Client: Here are the sequences.

Target, a DUF1871 domain-containing protein from Paenibacillus: MDKNLNEIKEIINEWNPIKIEPLLDDEYTVEVQLINDYLQKHEDITFSDLGEKINDIFDNKFKGYFIKTEESFYIAKKILKTK

Starting nanobody: QVQLVESGGGSVQAGGSLRLSCAASGVTLRDYITGWFRQAPGKQREFVAAIIGLRDPAYYADSVKGRFTITRDNAKNTMYLQMDSLKPEDTAVYYCNALSRRGSPDDPDYWGQGTQVTVSS

The predicted pose of the binder on its target:
């Protein structure tokens, strides 16, 4: 298992922006993989770029249940610190 | 085949109450992200309320908090929206929705055909 992938998963699960309860460990696996794939393709990504991508990923999957907010930029900062 | 069927809409005076139902087949609602949306004439569809998981209703739009209550009866595979203290601004077609968990972004969500709610002054 990719160490970065697991760290991204833990951050995203803790955030739980859809507020799923009970939250399963694999709840956001697709979204986590998409975030990791994006990071692998972009060596010098800013938290702003990653935050916008996180918002887009969740908006695409969760439709009207997800609202794009500035929370994703804070989450992006957390993810980039684990690099 | 997935089918969501709304019922319980109608006309009511301001201050009145209605209870909407969403009966589901082809999906088990407790395994989905489920909720109610509404669309007034000339407006975009907007979120009203959601049940996400096995707990009591978690989330309401600010405009309906304290007036609307979402519930789910898992034995009947049916979701409800109790609407109290109705206002003319609540006039809309109400839709129930079910969205798969842990699926691909390309997975479809499911919508009912809608039920009209009309609130007169």
């Amino acid at each position: 298992m990719d160490k970065n992938l697991n760290e991204i998963k833990e951050i995203i699960n803790e955030w739980n922006p859809i507020k799923i309860e009970p939250l399963l460990d694999d709840e956001y696996t697709v979204e986590v993989q998409l975030i990791n794939d994006y990071l692998q393709k972009h060596e010098d990504i800013t938290f702003s770029d990653l935050g916008e991508k996180i918002n887009d990923i969740f908006d695409n999957k969760f439709k009207g249940y997800f609202i794009k907010t500035e929370e994703s930029f804070y989450i992006a900062k957390k993810i980039l610190k684990t690099k | 085949q997935v089918q969501l069927v709304e019922s319980g809409g109608g006309s009511v005076q301001a201050g009145g109450s209605l209870r909407l139902s969403c009966a589901a087949s082809g999906v088990t609602l407790r395994d989905y992200i489920t909720g109610w949306f509404r669309q007034a004439p000339g407006k975009q569809r907007e979120f009203v309320a959601a049940i996400i998981g096995l707990r009591d209703p978690a989330y309401y739009a600010d405009s309906v908090k304290g007036r609307f209550t979402i519930t789910r009866d898992n034995a009947k595979n049916t979701m409800y929206l109790q609407m109290d203290s109705l206002k003319p601004e609540d006039t809309a077609v109400y839709y129930c929705n079910a969205l798969s968990r842990r699926g691909s972004p390309d997975d479809p969500d499911y919508w009912g055909q809608g039920t009209q709610v009309t609130v007169s002054s």

How does this binder sit?

Consultant: It surrounds target Tyr65: binder Ile33, Phe37, Ala50, Asn97 and Leu99 pack against it, while Gly35 and Asn97 supply hydrogen bonds. CDR2 follows the target loop from Ile18 to Pro22. In CDR3, Arg101 and Arg102 form salt bridges with an acidic patch, target Asp26 and Glu27. All structures here are modeled, and every verdict on binding is a prediction drawn from them, not a measurement.

Client: The first candidate changes the binder's asparagine 97 to methionine and glycine 103 to methionine. What happens?

Consultant: Predicted affinity decreases sharply. Asn97 hydrogen-bonds to target Tyr65, whereas Gly103 only grazes the surface. The candidate has no reliable pose. Methionine cannot reproduce the amide's bonds, which may matter, but either mutation could be responsible.

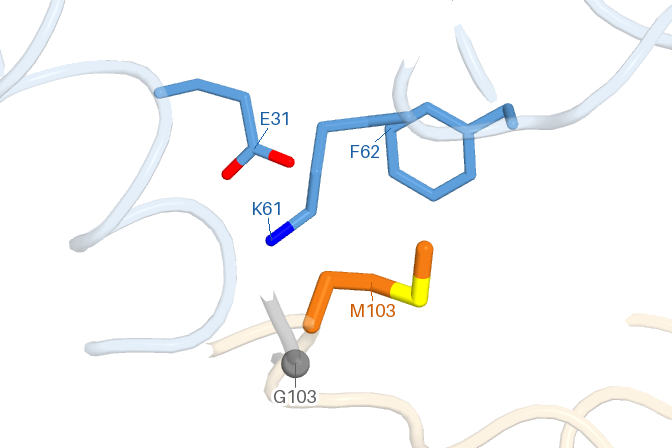
Glycine 103 to methionine, old residue gray and new orange, with target Glu31, Lys61 and Phe62 in blue. Dashes in these pictures mark polar contacts in a single prediction; only those that persist from model to model count as bonds in the text.

Client: What about glycine 35 to leucine, arginine 101 to glutamine and arginine 102 to tyrosine?

Consultant: The calculation strongly disfavors it. Both charges facing the acidic patch disappear, and no dependable pose emerges. Gly35 bonds to target Tyr65 through its backbone, so a side chain there might crowd the ring.

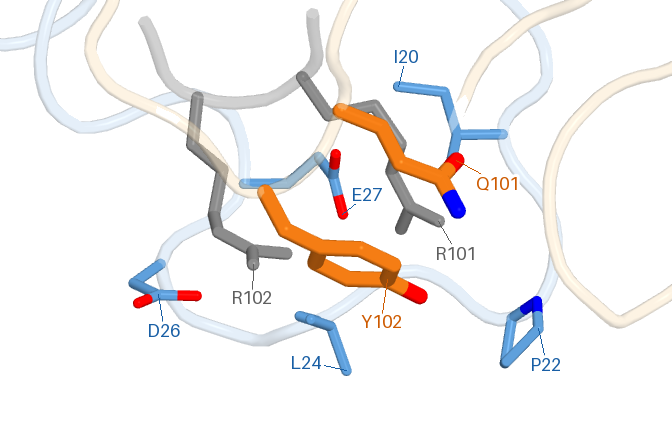
Arginine 101 to glutamine and arginine 102 to tyrosine, overlaid on the earlier pose, with target Asp26 and Glu27.

Client: Tyrosine 59 to asparagine, arginine 101 to histidine and glycine 103 to serine?

Consultant: Predicted affinity decreases. Position 59 stops packing against target Lys19. His101 rests against target Ile20 and Glu27 but lacks arginine's salt bridge and its bond to the target Pro22 backbone. Ser103 gains a backbone bond to target Lys61 as binder Ser100 loses one, which seems little compensation.

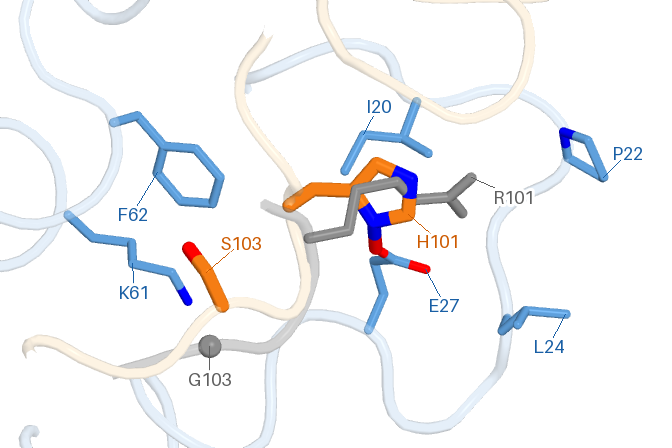
Arginine 101 to histidine and glycine 103 to serine, with target Ile20, Glu27 and Lys61.

Client: Isoleucine 52 to lysine, glycine 53 to tryptophan and serine 104 to glutamate?

Consultant: Predicted affinity is essentially unchanged, so the working design stays. Lys52 adds a bond to the target Ile18 backbone, Trp53 covers target Ile20, Pro22 and Leu24, and Glu104 remains peripheral. Binder Arg102 loses packing against the acidic patch, perhaps offsetting those gains.

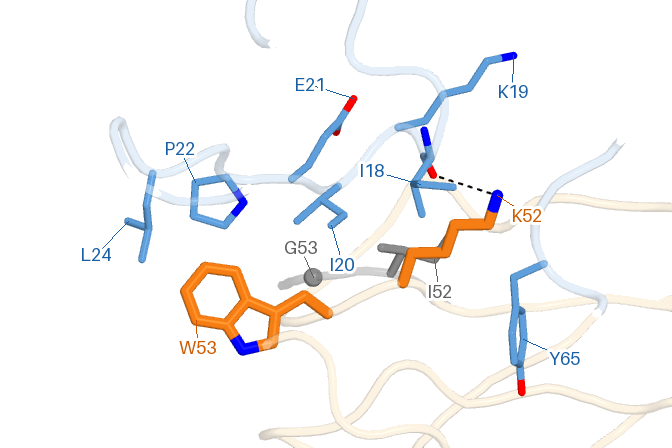
Isoleucine 52 to lysine and glycine 53 to tryptophan, with target Ile18, Ile20 and Pro22.

Client: Isoleucine 33 to proline, alanine 50 to valine and arginine 55 to leucine?

Consultant: This is disfavored by the calculation. Ile33 and Ala50 flank target Tyr65, and Arg55 pairs with target Glu21. Proline might distort that pocket and valine narrow it, though the new pose is too uncertain to tell.

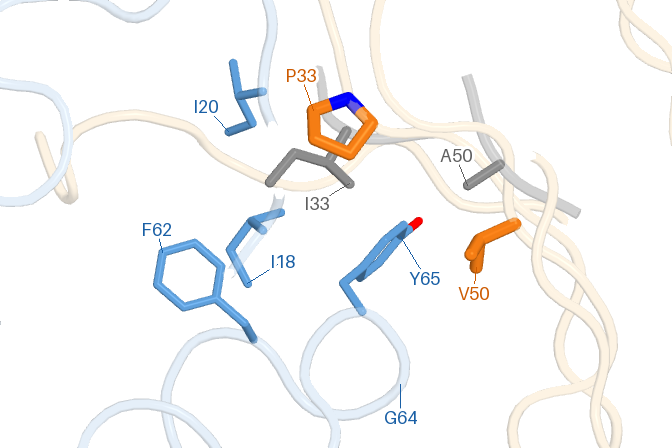
Isoleucine 33 to proline and alanine 50 to valine, with target Phe62 and Tyr65.

Client: How about asparagine 97 to threonine, arginine 102 to tyrosine and aspartate 107 to tyrosine?

Consultant: There is a large decrease in predicted affinity, with no trustworthy placement. Asp107 has no stable contact to lose, but the other two do. Threonine is polar, yet may be too short to copy Asn97's bonding to target Tyr65.

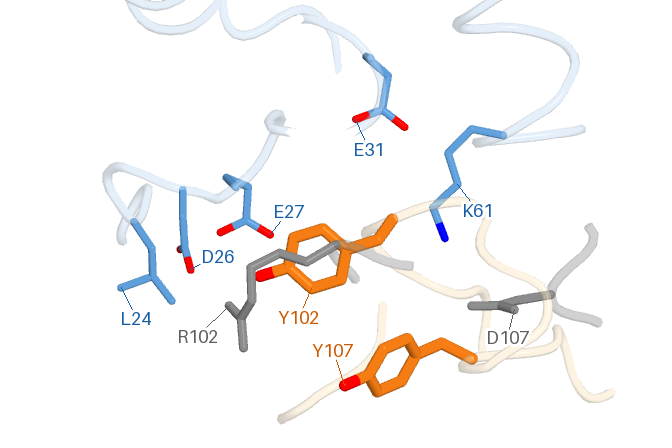
Arginine 102 to tyrosine and aspartate 107 to tyrosine, overlaid on the earlier pose, with target Glu27 and Lys61.

Client: Glycine 35 to serine, asparagine 97 to arginine and arginine 102 to valine?

Consultant: It is heavily disfavored by the calculation, and its pose is unresolved. Valine cannot form salt bridges, while the other mutations enlarge two residues bonded to target Tyr65. Crowding there is a plausible cause.

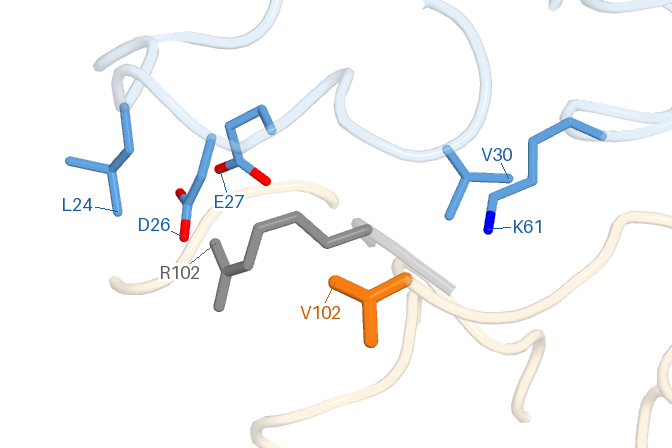
Arginine 102 to valine, with target Leu24, Asp26 and Glu27.

Client: Tyrosine 59 to phenylalanine and arginine 102 to isoleucine?

Consultant: Predicted affinity goes down. Lacking the hydroxyl, Phe59 only brushes target Lys19, where tyrosine packs. Ile102 gives up target Leu24, Asp26 and Glu27 and scarcely reaches target Lys61. Losing contacts without replacing them probably explains it, though neither mutation is isolated.

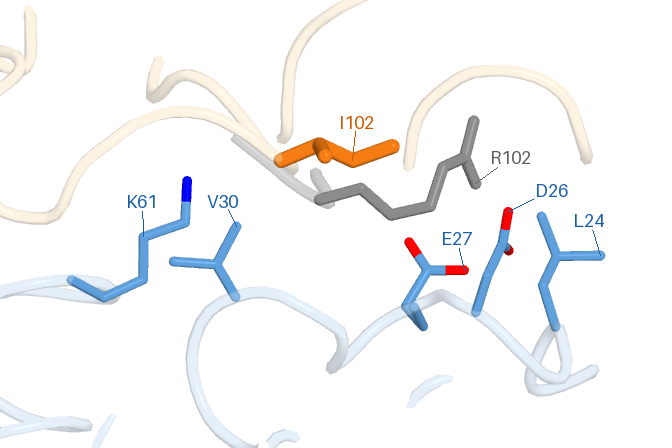
Arginine 102 to isoleucine, with target Asp26, Glu27 and Lys61.

Client: Threonine 34 to serine, leucine 54 to phenylalanine and leucine 99 to serine?

Consultant: Predicted affinity falls steeply, and the model finds no convincing arrangement. Thr34 is marginal, Leu54 lies against target Pro22, and Leu99 against target Phe62 and Tyr65. A small, polar Ser99 would plausibly leave those rings poorly covered.

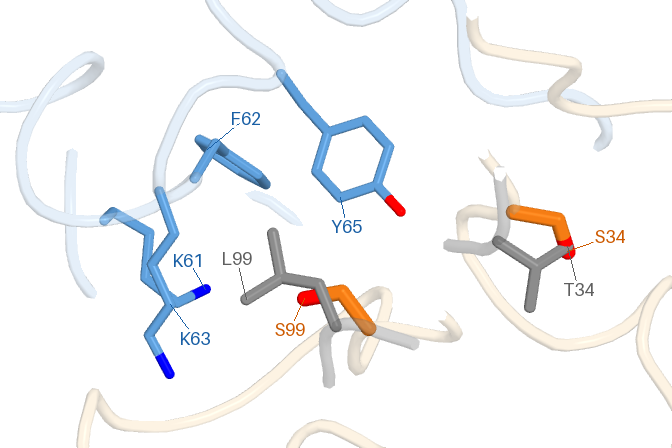
Leucine 99 to serine and threonine 34 to serine, with target Phe62 and Tyr65.

Client: Leucine 99 to valine and arginine 102 to lysine?

Consultant: The calculation disfavors the pair. Hydrophobicity and charge are preserved, but valine has less reach toward target Phe62 and Tyr65, and lysine offers the acidic patch different bonding geometry. Without a settled pose, a role for shape remains an inference.

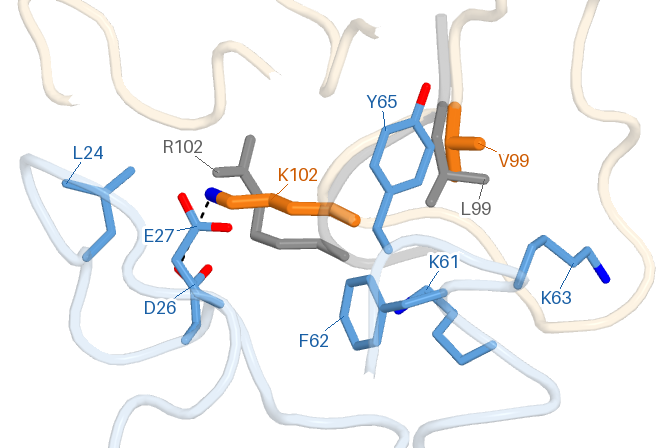
Leucine 99 to valine and arginine 102 to lysine, with target Glu27, Phe62 and Tyr65.

Client: Alanine 50 to phenylalanine, leucine 99 to phenylalanine and proline 105 to isoleucine?

Consultant: Predicted affinity decreases greatly. Pro105 rests on target Val30, while Ala50 and Leu99 already touch target Tyr65. Two added rings may overfill that pocket, although no credible pose is available to confirm it.

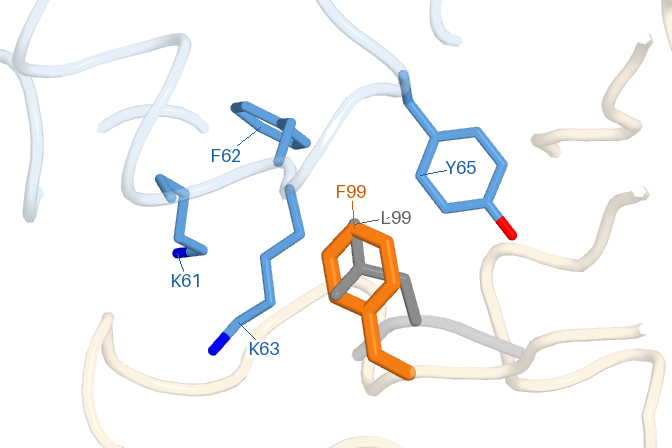
Leucine 99 to phenylalanine, with target Phe62 and Tyr65.

Client: Glycine 35 to serine, isoleucine 52 to arginine and arginine 101 to serine?

Consultant: This candidate is strongly disfavored by the calculation and cannot be placed reliably. It adds bulk beside target Tyr65, puts a long charged chain where isoleucine meets target Ile18 and Ile20, and removes a salt bridge to target Glu27. Their shares cannot be separated.

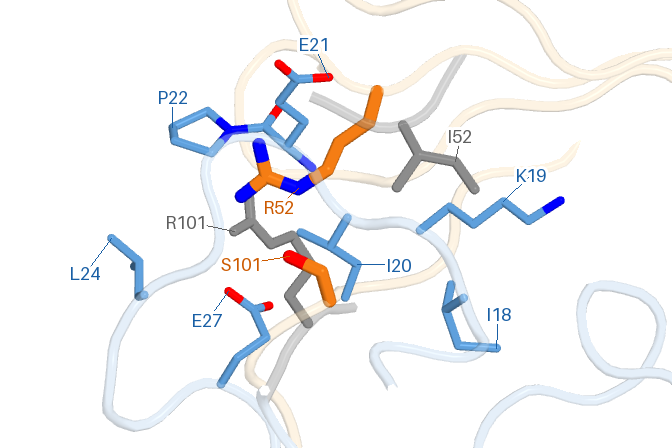
Isoleucine 52 to arginine and arginine 101 to serine, overlaid on the earlier pose, with target Ile18, Ile20 and Glu27.

Client: Isoleucine 52 to threonine and leucine 54 to isoleucine?

Consultant: Predicted affinity increases, making this the working design. Thr52 trades hydrophobic packing for hydrogen bonds to the backbone of target Ile18 and Lys19, plus a backbone-to-backbone bond with target Glu21. Ile54 keeps leucine's contacts with target Glu21 and Pro22. A small hydroxyl side chain seems suited to this loop's accessible backbone, though the gain belongs to the pair.

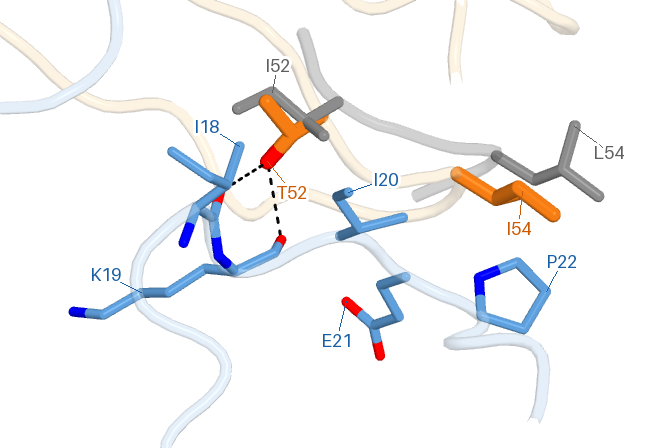
Isoleucine 52 to threonine and leucine 54 to isoleucine, with target Ile18 through Pro22.

Client: Arginine 55 to asparagine, alanine 58 to threonine and aspartate 109 to asparagine?

Consultant: The calculation favors it, and all three join the working design. None of these positions has a firm contact immediately before or after, so direct contacts do not explain the result. Elsewhere, binder Phe47 gains packing against target Tyr65 and binder Pro105 a backbone bond to target Lys63, while binder Ile54 slips off target Pro22.

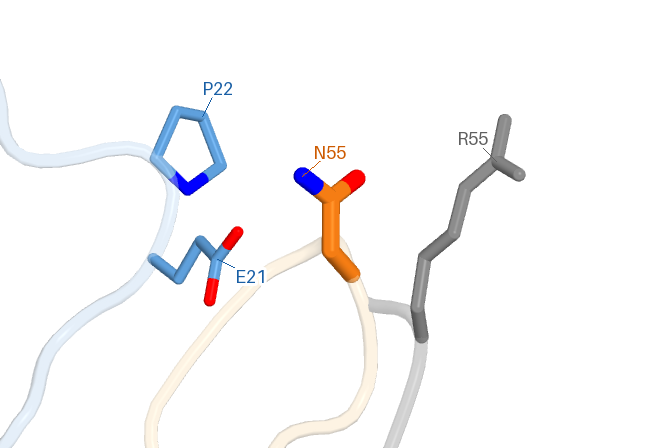
Arginine 55 to asparagine, with target Glu21 and Pro22.

Client: Tyrosine 59 to glutamine and glycine 103 to glutamate?

Consultant: Against the working design, predicted affinity decreases. Gln59 merely skims target Lys19, Glu103 makes no salt bridge with nearby target Lys61, and binder Pro105 loses its bond to target Lys63. Tyrosine may be the better surface for the long side chain of target Lys19.

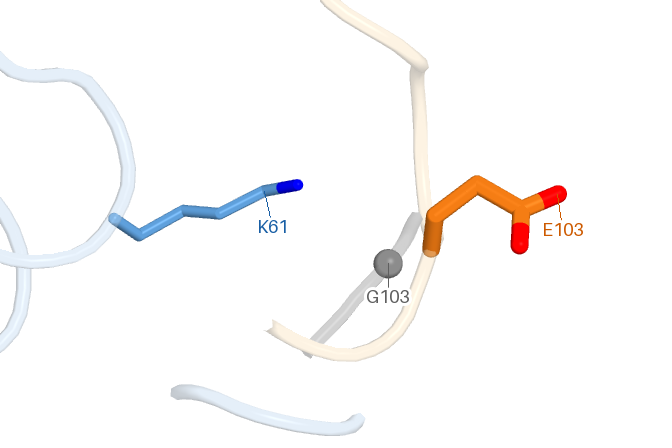
Glycine 103 to glutamate, with target Lys61.

Client: Arginine 102 to glycine, proline 105 to tyrosine and aspartate 107 to asparagine?

Consultant: Predicted affinity increases greatly, and these mutations are kept. Gly102 abandons arginine's packing and its salt bridge to target Asp26, taking up a backbone bond to target Lys61 as binder Ser100 loses one. Tyr105 lies against target Val30, replacing proline's contacts with target Lys61 and Lys63, which binder Asn107 only grazes. Binder Ile33 also gains target Ile18 and Ile20, and binder Phe47 gains target Ile67. Adding glycine and removing proline may let CDR3 settle differently, but no single mutation can take the credit.

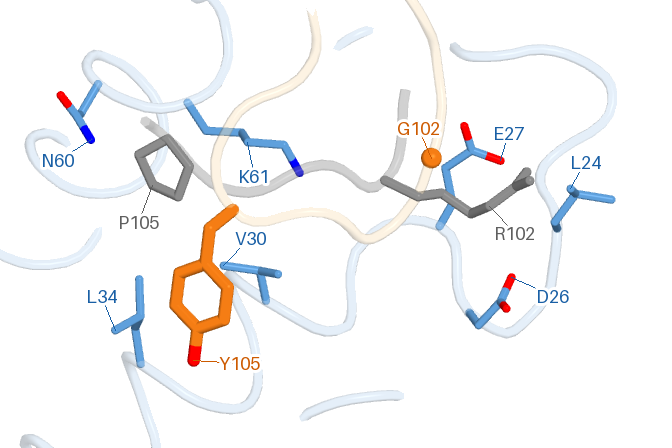
Arginine 102 to glycine and proline 105 to tyrosine, with target Asp26, Val30 and Lys61.

Client: Which design is best overall?

Consultant: That last candidate, with a confidently modeled interface and predicted affinity far above the start. It carries Thr52, Ile54, Asn55, Thr58, Gly102, Tyr105, Asn107 and Asn109.

Its sequence: QVQLVESGGGSVQAGGSLRLSCAASGVTLRDYITGWFRQAPGKQREFVAAITGINDPTYYADSVKGRFTITRDNAKNTMYLQMDSLKPEDTAVYYCNALSRGGSYDNPNYWGQGTQVTVSS

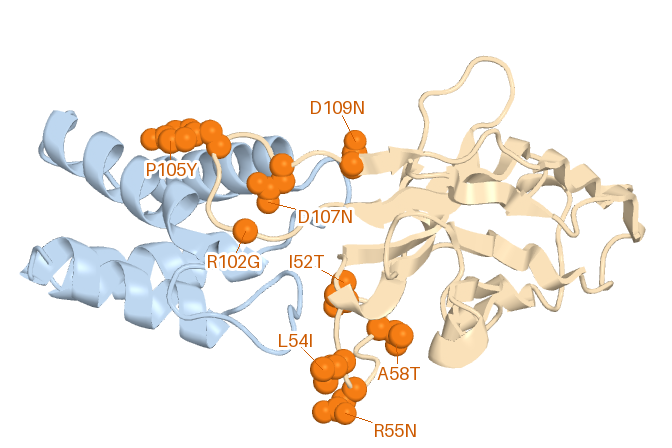
The final complex, target pale blue and binder pale orange, with side chains that differ from the start as orange spheres.

Client: So what does this target want from a binder?

Consultant: The predictions favor a snug pocket for target Tyr65, built from the binder's hydrophobic Ile33, Phe37, Phe47 and Leu99, small Gly35 and Ala50, and hydrogen-bonding Asn97. Along the target loop from Ile18 to Pro22, they favor backbone bonding by binder Thr52 and Ile54, with Tyr59 packing alongside. In the final model, binder Asn55 also bonds to target Glu21.

In CDR3, they favor Arg101 paired with target Glu27, and flexible Gly102 together with aromatic Tyr105 against target Lys61 and Val30. The salt bridges at binder position 102 are dispensable in that combination, although every candidate with another replacement there is disfavored.

They argue against enlarging binder positions 35 and 50 or replacing Tyr59, Asn97, Leu99 or Arg101, with the caution that every mutation is judged in company with others.